The binder covered a stretch of β-strands on small ribosomal subunit protein uS17 from Chloroflexota. This surface offered exposed backbone for hydrogen bonding, a tryptophan and a patch of aliphatic side chains, bordered mostly by arginines and lysines.

Target sequence: MDRKKTRRIGKVISDTPEKTIIVGVSWSQKDRLYKKSTRRLTKLVAHDPKEEAKVGDSVVVEFSKPISKTKKWKLVEVIA

Starting minibinder, 86 residues: SMLMMLKERVLEAESPEEAMRIARRLIRLVERAGQYMAARELRRYLRELREVAREPDGRRRYDEMQDVTQEIGIVVMRAIYRLANQ

Predicted structure:
């Protein structure tokens, strides 16, 4: 079975940490729906070693290794 | 733009059925804009959403839906960017 790497699209909220961006990803939290569905903004911390992304950019991030509870997202693409 | 608004709405869809309704609208819009490869990709994801809707476990169904709607968002955002640079 081919396992696709998990990807998320979102908007860069912060690029203040060196080689790091904070990405806001909008989604509905139906997994919290044991009470109701709600609109959510989840913040992901992604590695941006070349500092290509700036606040306001639409970006794609990818989770590359789910071995640790410390997740690792990395910048894969700056769309705009 | 209508594409941007629907892209955000599909990412926040509450059910596979809602996601499918939005995806059909997205397909029409990208086709009208000449983005035929994007439309083809979205049709593939529409088929995946149909399969997700058949998953009996609600938590798993929701998680699988979210994975698909995120891929839809990527396709649509790329199409938006291409259209903005025409």
């Amino acid at each position: 079975m081919d396992r696709k790497k998990t990807r998320r699209i979102g908007k860069v909220i912060s690029d203040t940490p060196e080689k790091t961006i904070i990405v806001g990803v909008s989604w509905s939290q139906k997994d919290r729906l044991y009470k109701k569905s709600t609109r959510r903004l989840t913040k992901l911390v992604a590695h941006d070693p070349k500092e290509e992304a700036k606040v306001g950019d639409s970006v794609v991030v990818e989770f590359s290794k789910p071995i640790s509870k410390t997740k690792k997202w990395k910048l894969v693409e700056v769309i705009a | 733009s209508m594409l941007m608004m629907l892209k955000e709405r599909v990412l926040e869809a509450e059910s596979p059925e809602e996601a499918m309704r939005i995806a059909r609208r997205l397909i029409r819009l990208v086709e009208r804009a000449g983005q035929y490869m994007a439309a083809r990709e979205l049709r593939r994801y529409l088929r995946e959403l149909r399969e997700v809707a058949r998953e009996p476990d609600g938590r798993r169904r929701y998680d699988e839906m979210q994975d698909v709607t995120q891929e839809i968002g990527i396709v649509v955002m790329r199409a938006i960017y291409r259209l903005a640079n025409q």

All structures and outcomes here were computed rather than measured, so every statement about binding is a prediction from a modelled interface.

At the start, the binder's fourth helix did most of the work. Its Tyr62, Gln66 and Gln70 hydrogen-bonded to target backbone, while Asp67, Glu71 and Arg78 paired with the target's Arg8, Arg7 and Glu77, respectively. Ile74, Met77 and Tyr81 lay over the patch formed by target Ile9, Val60, Ile79 and Ala80. Outside that helix, binder Glu12 and Glu14 reached target Arg39 and Ser37. Each step below mutated the binder and was compared with the parent, meaning the best design up to that point.

## Step 1: Ile74Val

Predicted affinity fell with Ile74Val, in helix 4. The isoleucine had rested against target Arg7, Ile9 and Val60, whereas the valine variant could not be placed reliably on the target. Valine keeps the β-branch but is a carbon shorter, so it probably filled this patch less well. Ile74 stayed.

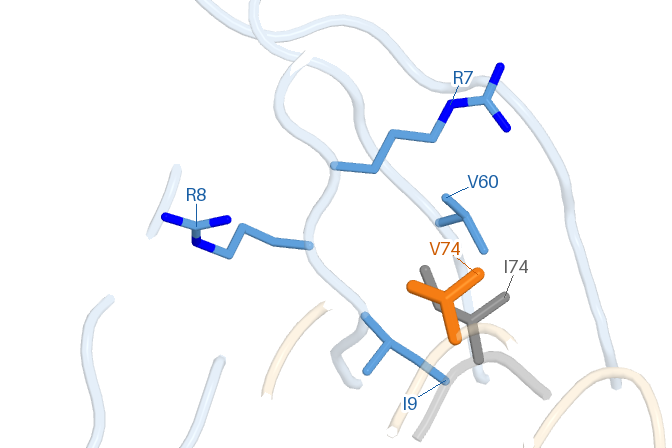
Ile74Val beside target Arg7, Arg8, Ile9 and Val60, with the old side chain in gray, the new one in orange and target residues in blue. These views use one predicted model apiece and draw its polar contacts as dashes; the discussion ignores those that don't recur across predictions.

## Step 2: Asp67Leu

Asp67Leu, on the same helix, lowered predicted affinity and was dropped. The aspartate had formed a salt bridge with target Arg8. Leucine branches similarly but has no charge to offer an arginine. That is a plausible cause, although the variant's binding geometry was uncertain.

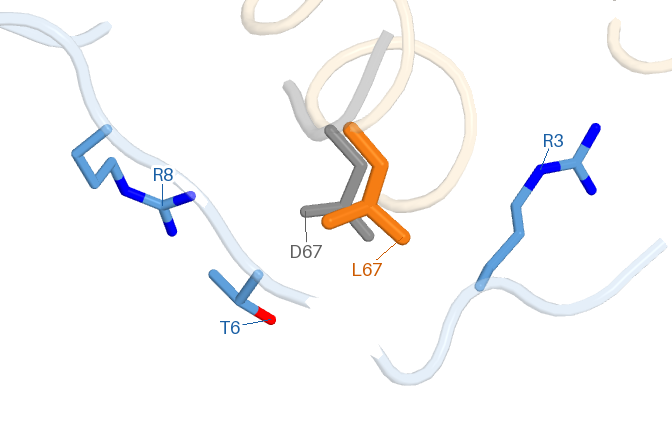
Asp67Leu with target Arg3, Thr6 and Arg8.

## Step 3: Gln66Asn

With Gln66Asn in helix 4, predicted affinity rose, and the variant became the parent. Glutamine had leaned on target Trp27 and hydrogen-bonded to the backbone of Ser28; asparagine kept the bond without the packing. Elsewhere, the backbone of binder Ala13 gained a hydrogen bond to Ser28, while Glu14 lost its bond to target Ser37 and Tyr62 its bond to the Ser28 backbone. The shorter amide may have let the binder settle more comfortably against this strand.

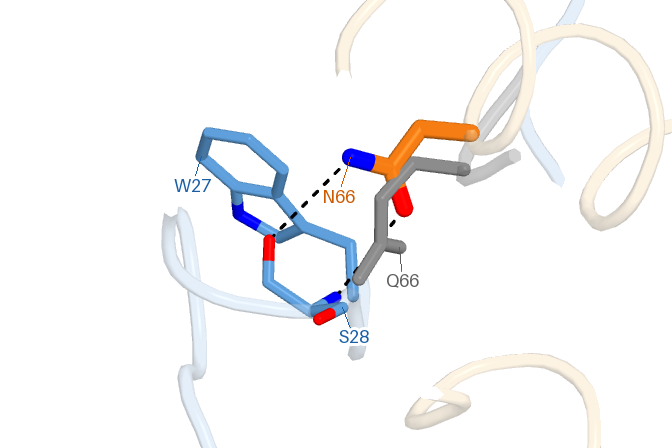
Gln66Asn next to target Trp27 and Ser28.

## Step 4: Ile74Leu

Ile74Leu brought a large fall in predicted affinity and was not kept. In place of isoleucine's fit against target Arg7, Ile9 and Val60, there was no dependable bound arrangement. The two side chains are isomers, which suggests that the position of the branch mattered here, beyond hydrophobic volume alone.

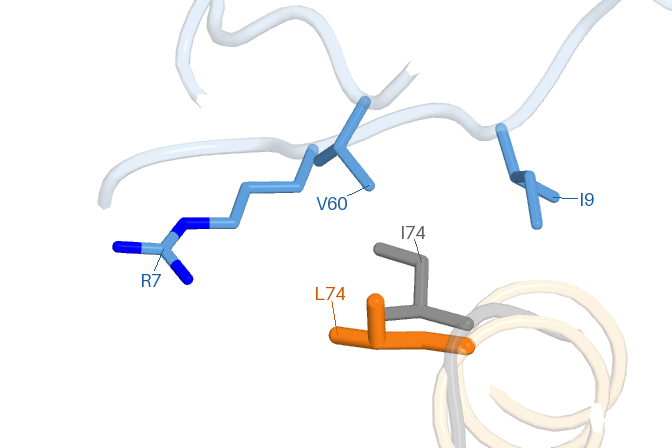
Ile74Leu among target Arg7, Ile9 and Val60.

## Step 5: Met65Leu and Arg78His

Made together in helix 4, Met65Leu and Arg78His lowered predicted affinity. Met65 had only grazed target Ser28, and leucine made no lasting contact. Arg78 had formed a salt bridge with target Glu77 while lying near the like charge of Arg7. Histidine instead hydrogen-bonded to Glu77 and packed against it and Ile79, and binder Glu71 gained packing against Arg7. Losing the salt bridge may have outweighed these gains, but the effects of the two mutations could not be separated. Neither was carried forward.

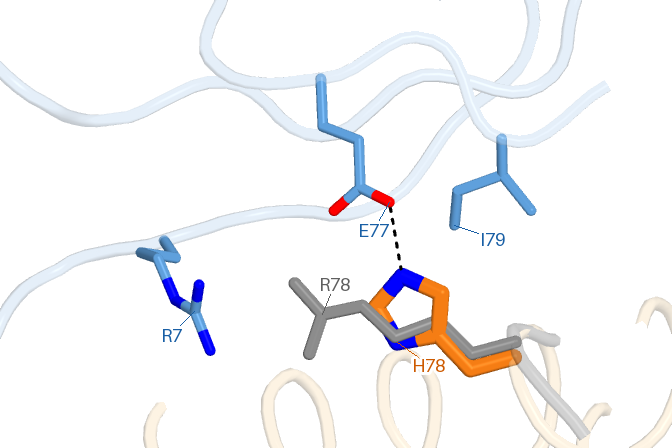
Arg78His with target Arg7, Glu77 and Ile79.

## Step 6: Arg78Lys

Arg78Lys left predicted affinity about where it was, so the parent kept arginine. Lysine preserved both the salt bridge to target Glu77 and the awkward proximity to Arg7, and added packing against Ile79. Either long, positive side chain seemed to serve.

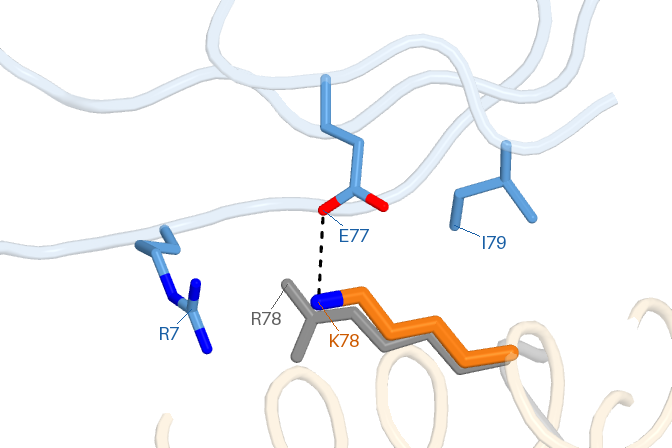
Arg78Lys alongside target Arg7, Glu77 and Ile79.

## Step 7: Asp67Ile

Predicted affinity fell on making Asp67Ile, and the aspartate stayed. The mutation removed the charge that paired with target Arg8, and no convincing placement of the binder emerged. Leucine and isoleucine had now fared alike, pointing to the missing carboxylate more than to a particular hydrophobic shape.

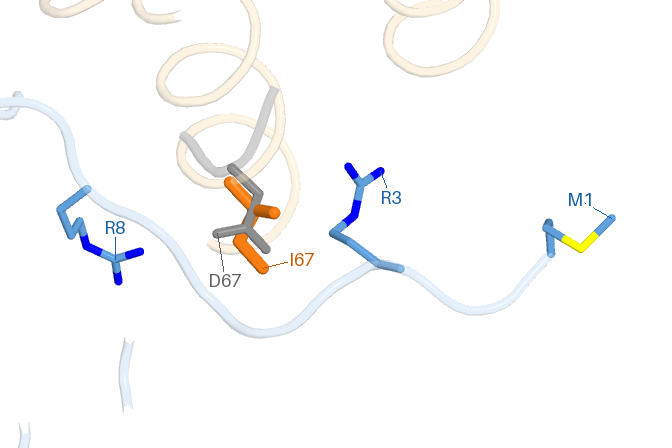
Asp67Ile with target Met1, Arg3 and Arg8.

## Step 8: Ile74Met

The Ile74Met mutation reduced predicted affinity. Methionine still reached target Arg7, Ile9 and Val60 and touched Arg8 as well, so the contacts alone did not explain the loss. Taken with valine and leucine, it suggested a site matched to isoleucine's combination of length and β-branching, and a flexible methionine may also cost more to hold in place. The parent was unchanged.

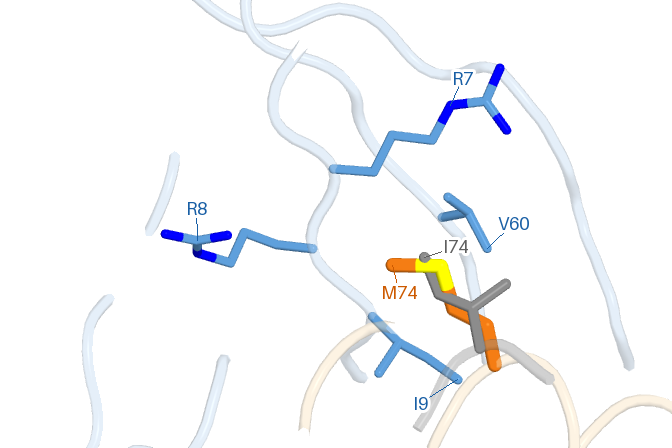
Ile74Met against target Arg7, Arg8, Ile9 and Val60.

## Step 9: Glu14Gly

Glu14Gly, in the loop after helix 1, raised predicted affinity and was carried forward. In this parent the glutamate only brushed target Ser28, and glycine lay in similarly light contact with Ser28 and Ser37. So small a difference hardly accounts for the gain. Glycine may have allowed a more suitable loop conformation, or relieved the interface of a charge that had no partner.

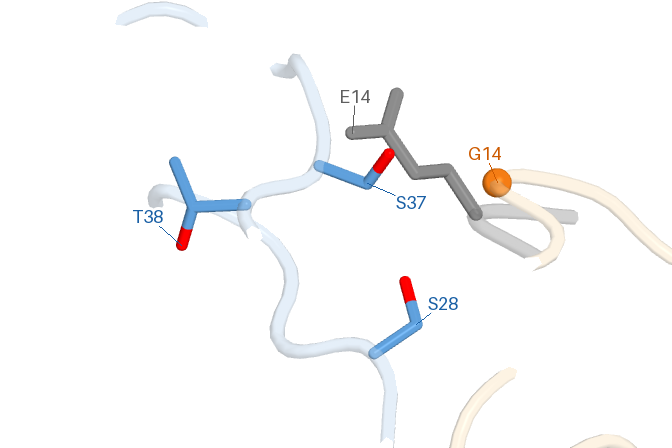
Glu14Gly near target Ser28, Ser37 and Thr38.

## Step 10: Tyr62Phe

Predicted affinity held steady with Tyr62Phe in helix 4, and tyrosine remained. In the current parent it hydrogen-bonded to target Ser28 and lay against Ser28, Gln29, Lys30 and Ser37. Phenylalanine kept that packing without the hydrogen bond, implying that the hydroxyl contributed little overall.

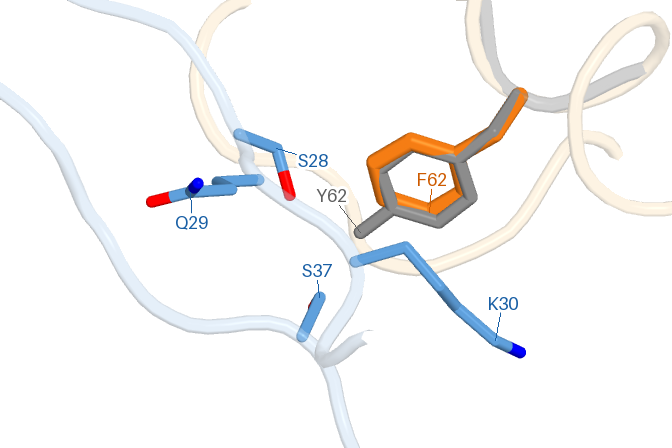
Tyr62Phe with target Ser28, Gln29, Lys30 and Ser37.

## Step 11: Met77Tyr

Met77Tyr, farther along helix 4, sent predicted affinity sharply down and was discarded. Both residues contacted target Ile9 and Ile79, so no lost partner explained the fall. Methionine can bend to fit between aliphatic side chains, whereas a rigid ring with a polar tip may have been too bulky or too costly to bury.

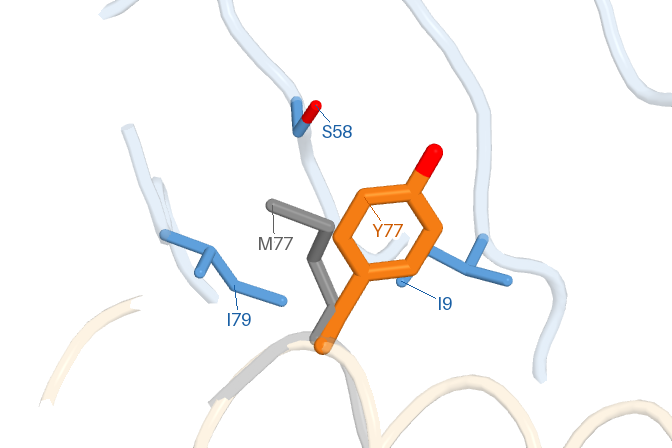
Met77Tyr beside target Ile9, Ser58 and Ile79.

## Step 12: Glu8Lys and Gln70Tyr

Predicted affinity fell steeply when Glu8Lys in helix 1 was combined with Gln70Tyr in helix 4, and neither was kept. Binder Glu8 had had no persistent contact with the target, but Gln70 had packed against target Arg8 and hydrogen-bonded to the backbone of Ile9 and Ser26. The variant had no trustworthy binding geometry. Tyrosine cannot reproduce an amide's arrangement of donor and acceptor, which makes it the likelier cause, though neither mutation was tested alone.

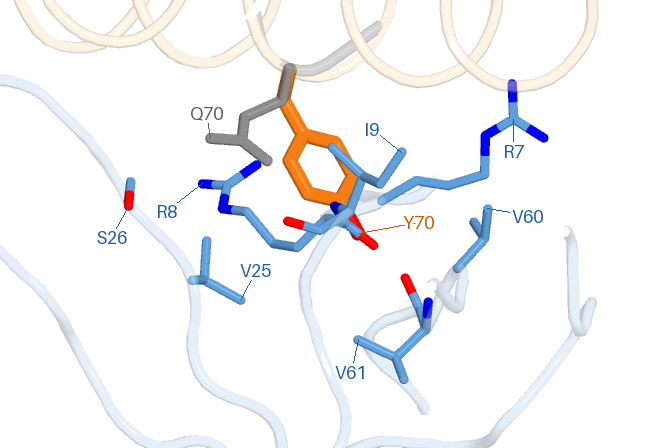
Gln70Tyr, with the variant superimposed on the parent's pose, amid target residues including Arg8, Ile9, Val25 and Ser26.

## Step 13: Glu12Val and Gly58Glu

Glu12Val in helix 1 and Gly58Glu in helix 4 together produced a large rise in predicted affinity, and both entered the parent. Glu12 had packed against target Arg39 and formed a salt bridge with it. Valine gave up the bridge but kept the packing and extended it to Ser26 and Trp27. Gly58 had made no stable contact, whereas glutamate lay along target Lys30 and paired with its charge. The added nonpolar burial and the new ion pair could each have helped, and their shares remained unknown.

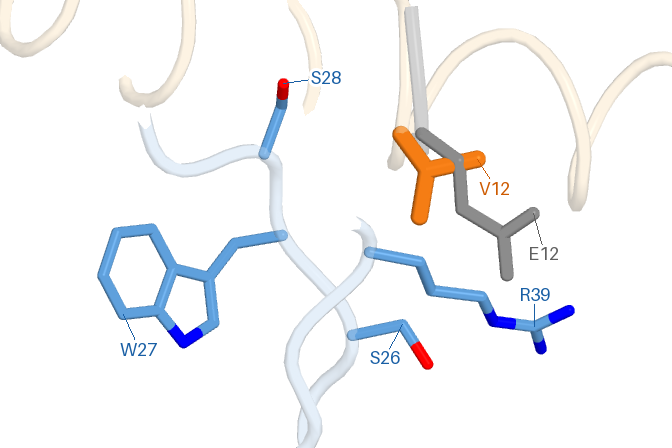
Glu12Val with target Ser26, Trp27, Ser28 and Arg39.

## Step 14: Ala13Leu

The loop mutation Ala13Leu lowered predicted affinity, so alanine stayed. The backbone hydrogen bond to target Ser28 survived, but the larger side chain found no partner. Binder Tyr62 gained a hydrogen bond to Ser28, while Leu11 lost its packing against target Ile9. Accommodating the extra bulk may have shifted the end of helix 1.

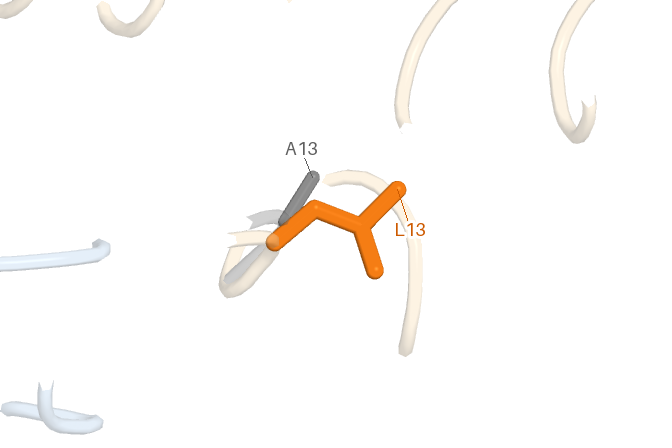
Ala13Leu, with no target residue near enough to be drawn.

## Step 15: Tyr62Ser

Predicted affinity rose with Tyr62Ser, giving a new parent. The tyrosine had by now been resting on target Gln29 and Lys30, and serine only skimmed Ser28 and Lys30. However, the backbone of binder Gly14 gained a hydrogen bond to target Ser37. Removing the ring, which phenylalanine had retained, perhaps gave the loop room to approach the strand.

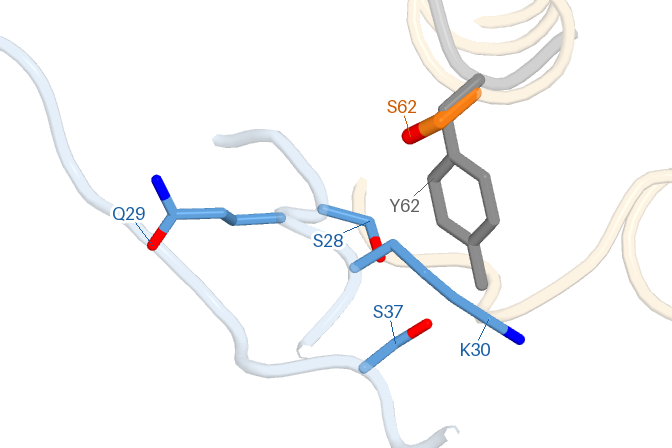
Tyr62Ser near target Ser28, Gln29, Lys30 and Ser37.

## Step 16: Asn66Ser

Asn66Ser caused a large drop in predicted affinity and was rejected. In this parent, asparagine both packed against target Trp27 and hydrogen-bonded to the Ser28 backbone. Serine managed only a glancing contact with Ser28. Although polar, it was probably too short to reach the same partners.

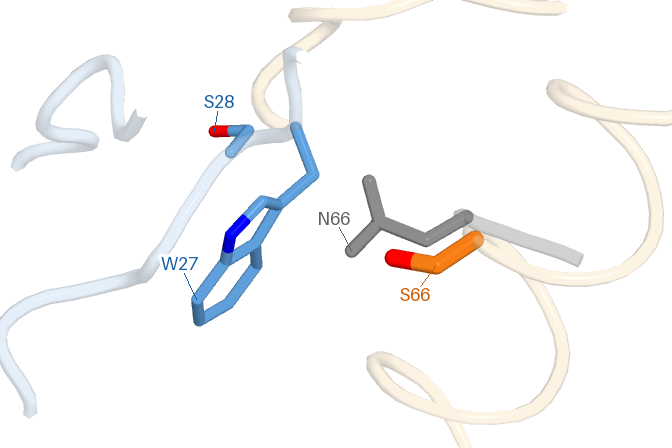
Asn66Ser beside target Trp27 and Ser28.

## Step 17: Asn66His

With Asn66His, predicted affinity fell far below the parent's, and asparagine was retained. Histidine stayed against target Trp27 but hydrogen-bonded to Arg8 instead of the Ser28 backbone. The binder's own backbone bond to Ser28 also moved from Ala13 to Val12. Both serine and histidine had thus lost a bond that glutamine and asparagine could make, suggesting that a well-placed amide anchored this region.

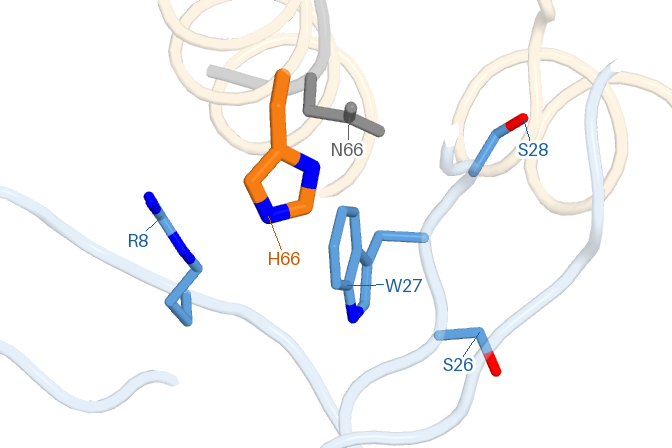
Asn66His with target Arg8, Ser26, Trp27 and Ser28.

## Step 18: Tyr81Phe

Tyr81Phe, near the end of helix 4, made no appreciable difference to predicted affinity and was not adopted. Either ring lay over target Ile79 and Ala80, so the hydroxyl appeared dispensable on this nonpolar surface.

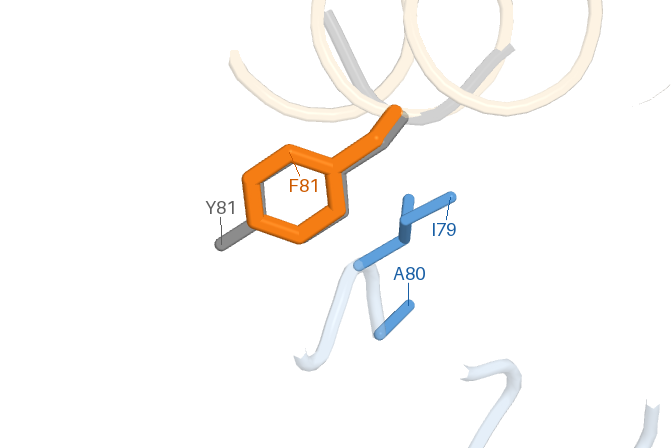
Tyr81Phe against target Ile79 and Ala80.

## Step 19: Glu51Arg and Tyr81His

Predicted affinity was essentially unchanged by Glu51Arg with Tyr81His, and the parent stood. Position 51, in helix 3, did not engage the target with either charge. Histidine kept tyrosine's packing against target Ile79 and Ala80 and added a hydrogen bond to the Ile79 backbone. This was consistent with a site tolerant of different rings, although offsetting effects of the two mutations could not be excluded.

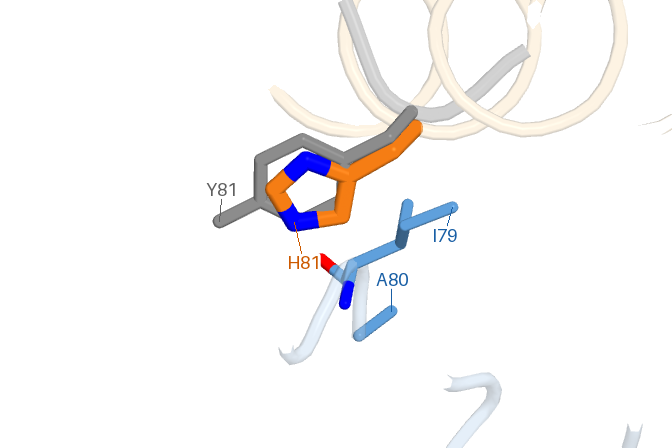
Tyr81His with target Ile79 and Ala80.

## The best design

The top-ranked variant came from step 15 and carried Glu12Val, Glu14Gly, Gly58Glu, Tyr62Ser and Gln66Asn. Its predicted affinity was far above the starting design's, and its interface was modelled with confidence.

Final sequence: SMLMMLKERVLVAGSPEEAMRIARRLIRLVERAGQYMAARELRRYLRELREVAREPDERRRSDEMNDVTQEIGIVVMRAIYRLANQ

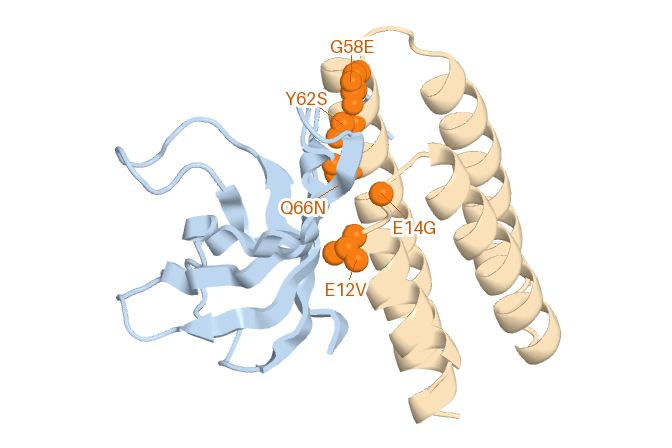
The whole final complex, with the target in pale blue, the binder in pale orange and side chains that differ from the start as orange spheres.

## What this target wants from a binder

The predictions favored a helix that presented amides to the target's backbone and closely fitted hydrophobic side chains to its aliphatic patch. At binder position 66, facing target Trp27 and Ser28, asparagine was preferred to glutamine, and strongly to serine or histidine. Gln70 bonded to the backbone of target Ile9 and Ser26, though its replacement was tried only in a pair. Over the patch, the preference was for Ile74 and Met77, with a ring at 81 whose identity mattered little.

Around this core, the favored design matched the target's charges: binder Asp67 with Arg8, Glu71 with Arg7, and a positive residue at 78 with Glu77. Binder Glu58 lay against target Lys30 and, in the final model, formed its salt bridge with Lys35. The predictions also favored Val12, tested only alongside Glu58, and small residues at 13, 14 and 62, with the binder's loop backbone bonding to target Ser28 and Ser37.

The changes to avoid, by these predictions, were aliphatic residues at 67, loss of the amide at 66 and probably at 70, leucine at 13, tyrosine at 77, and even conservative substitutes for Ile74.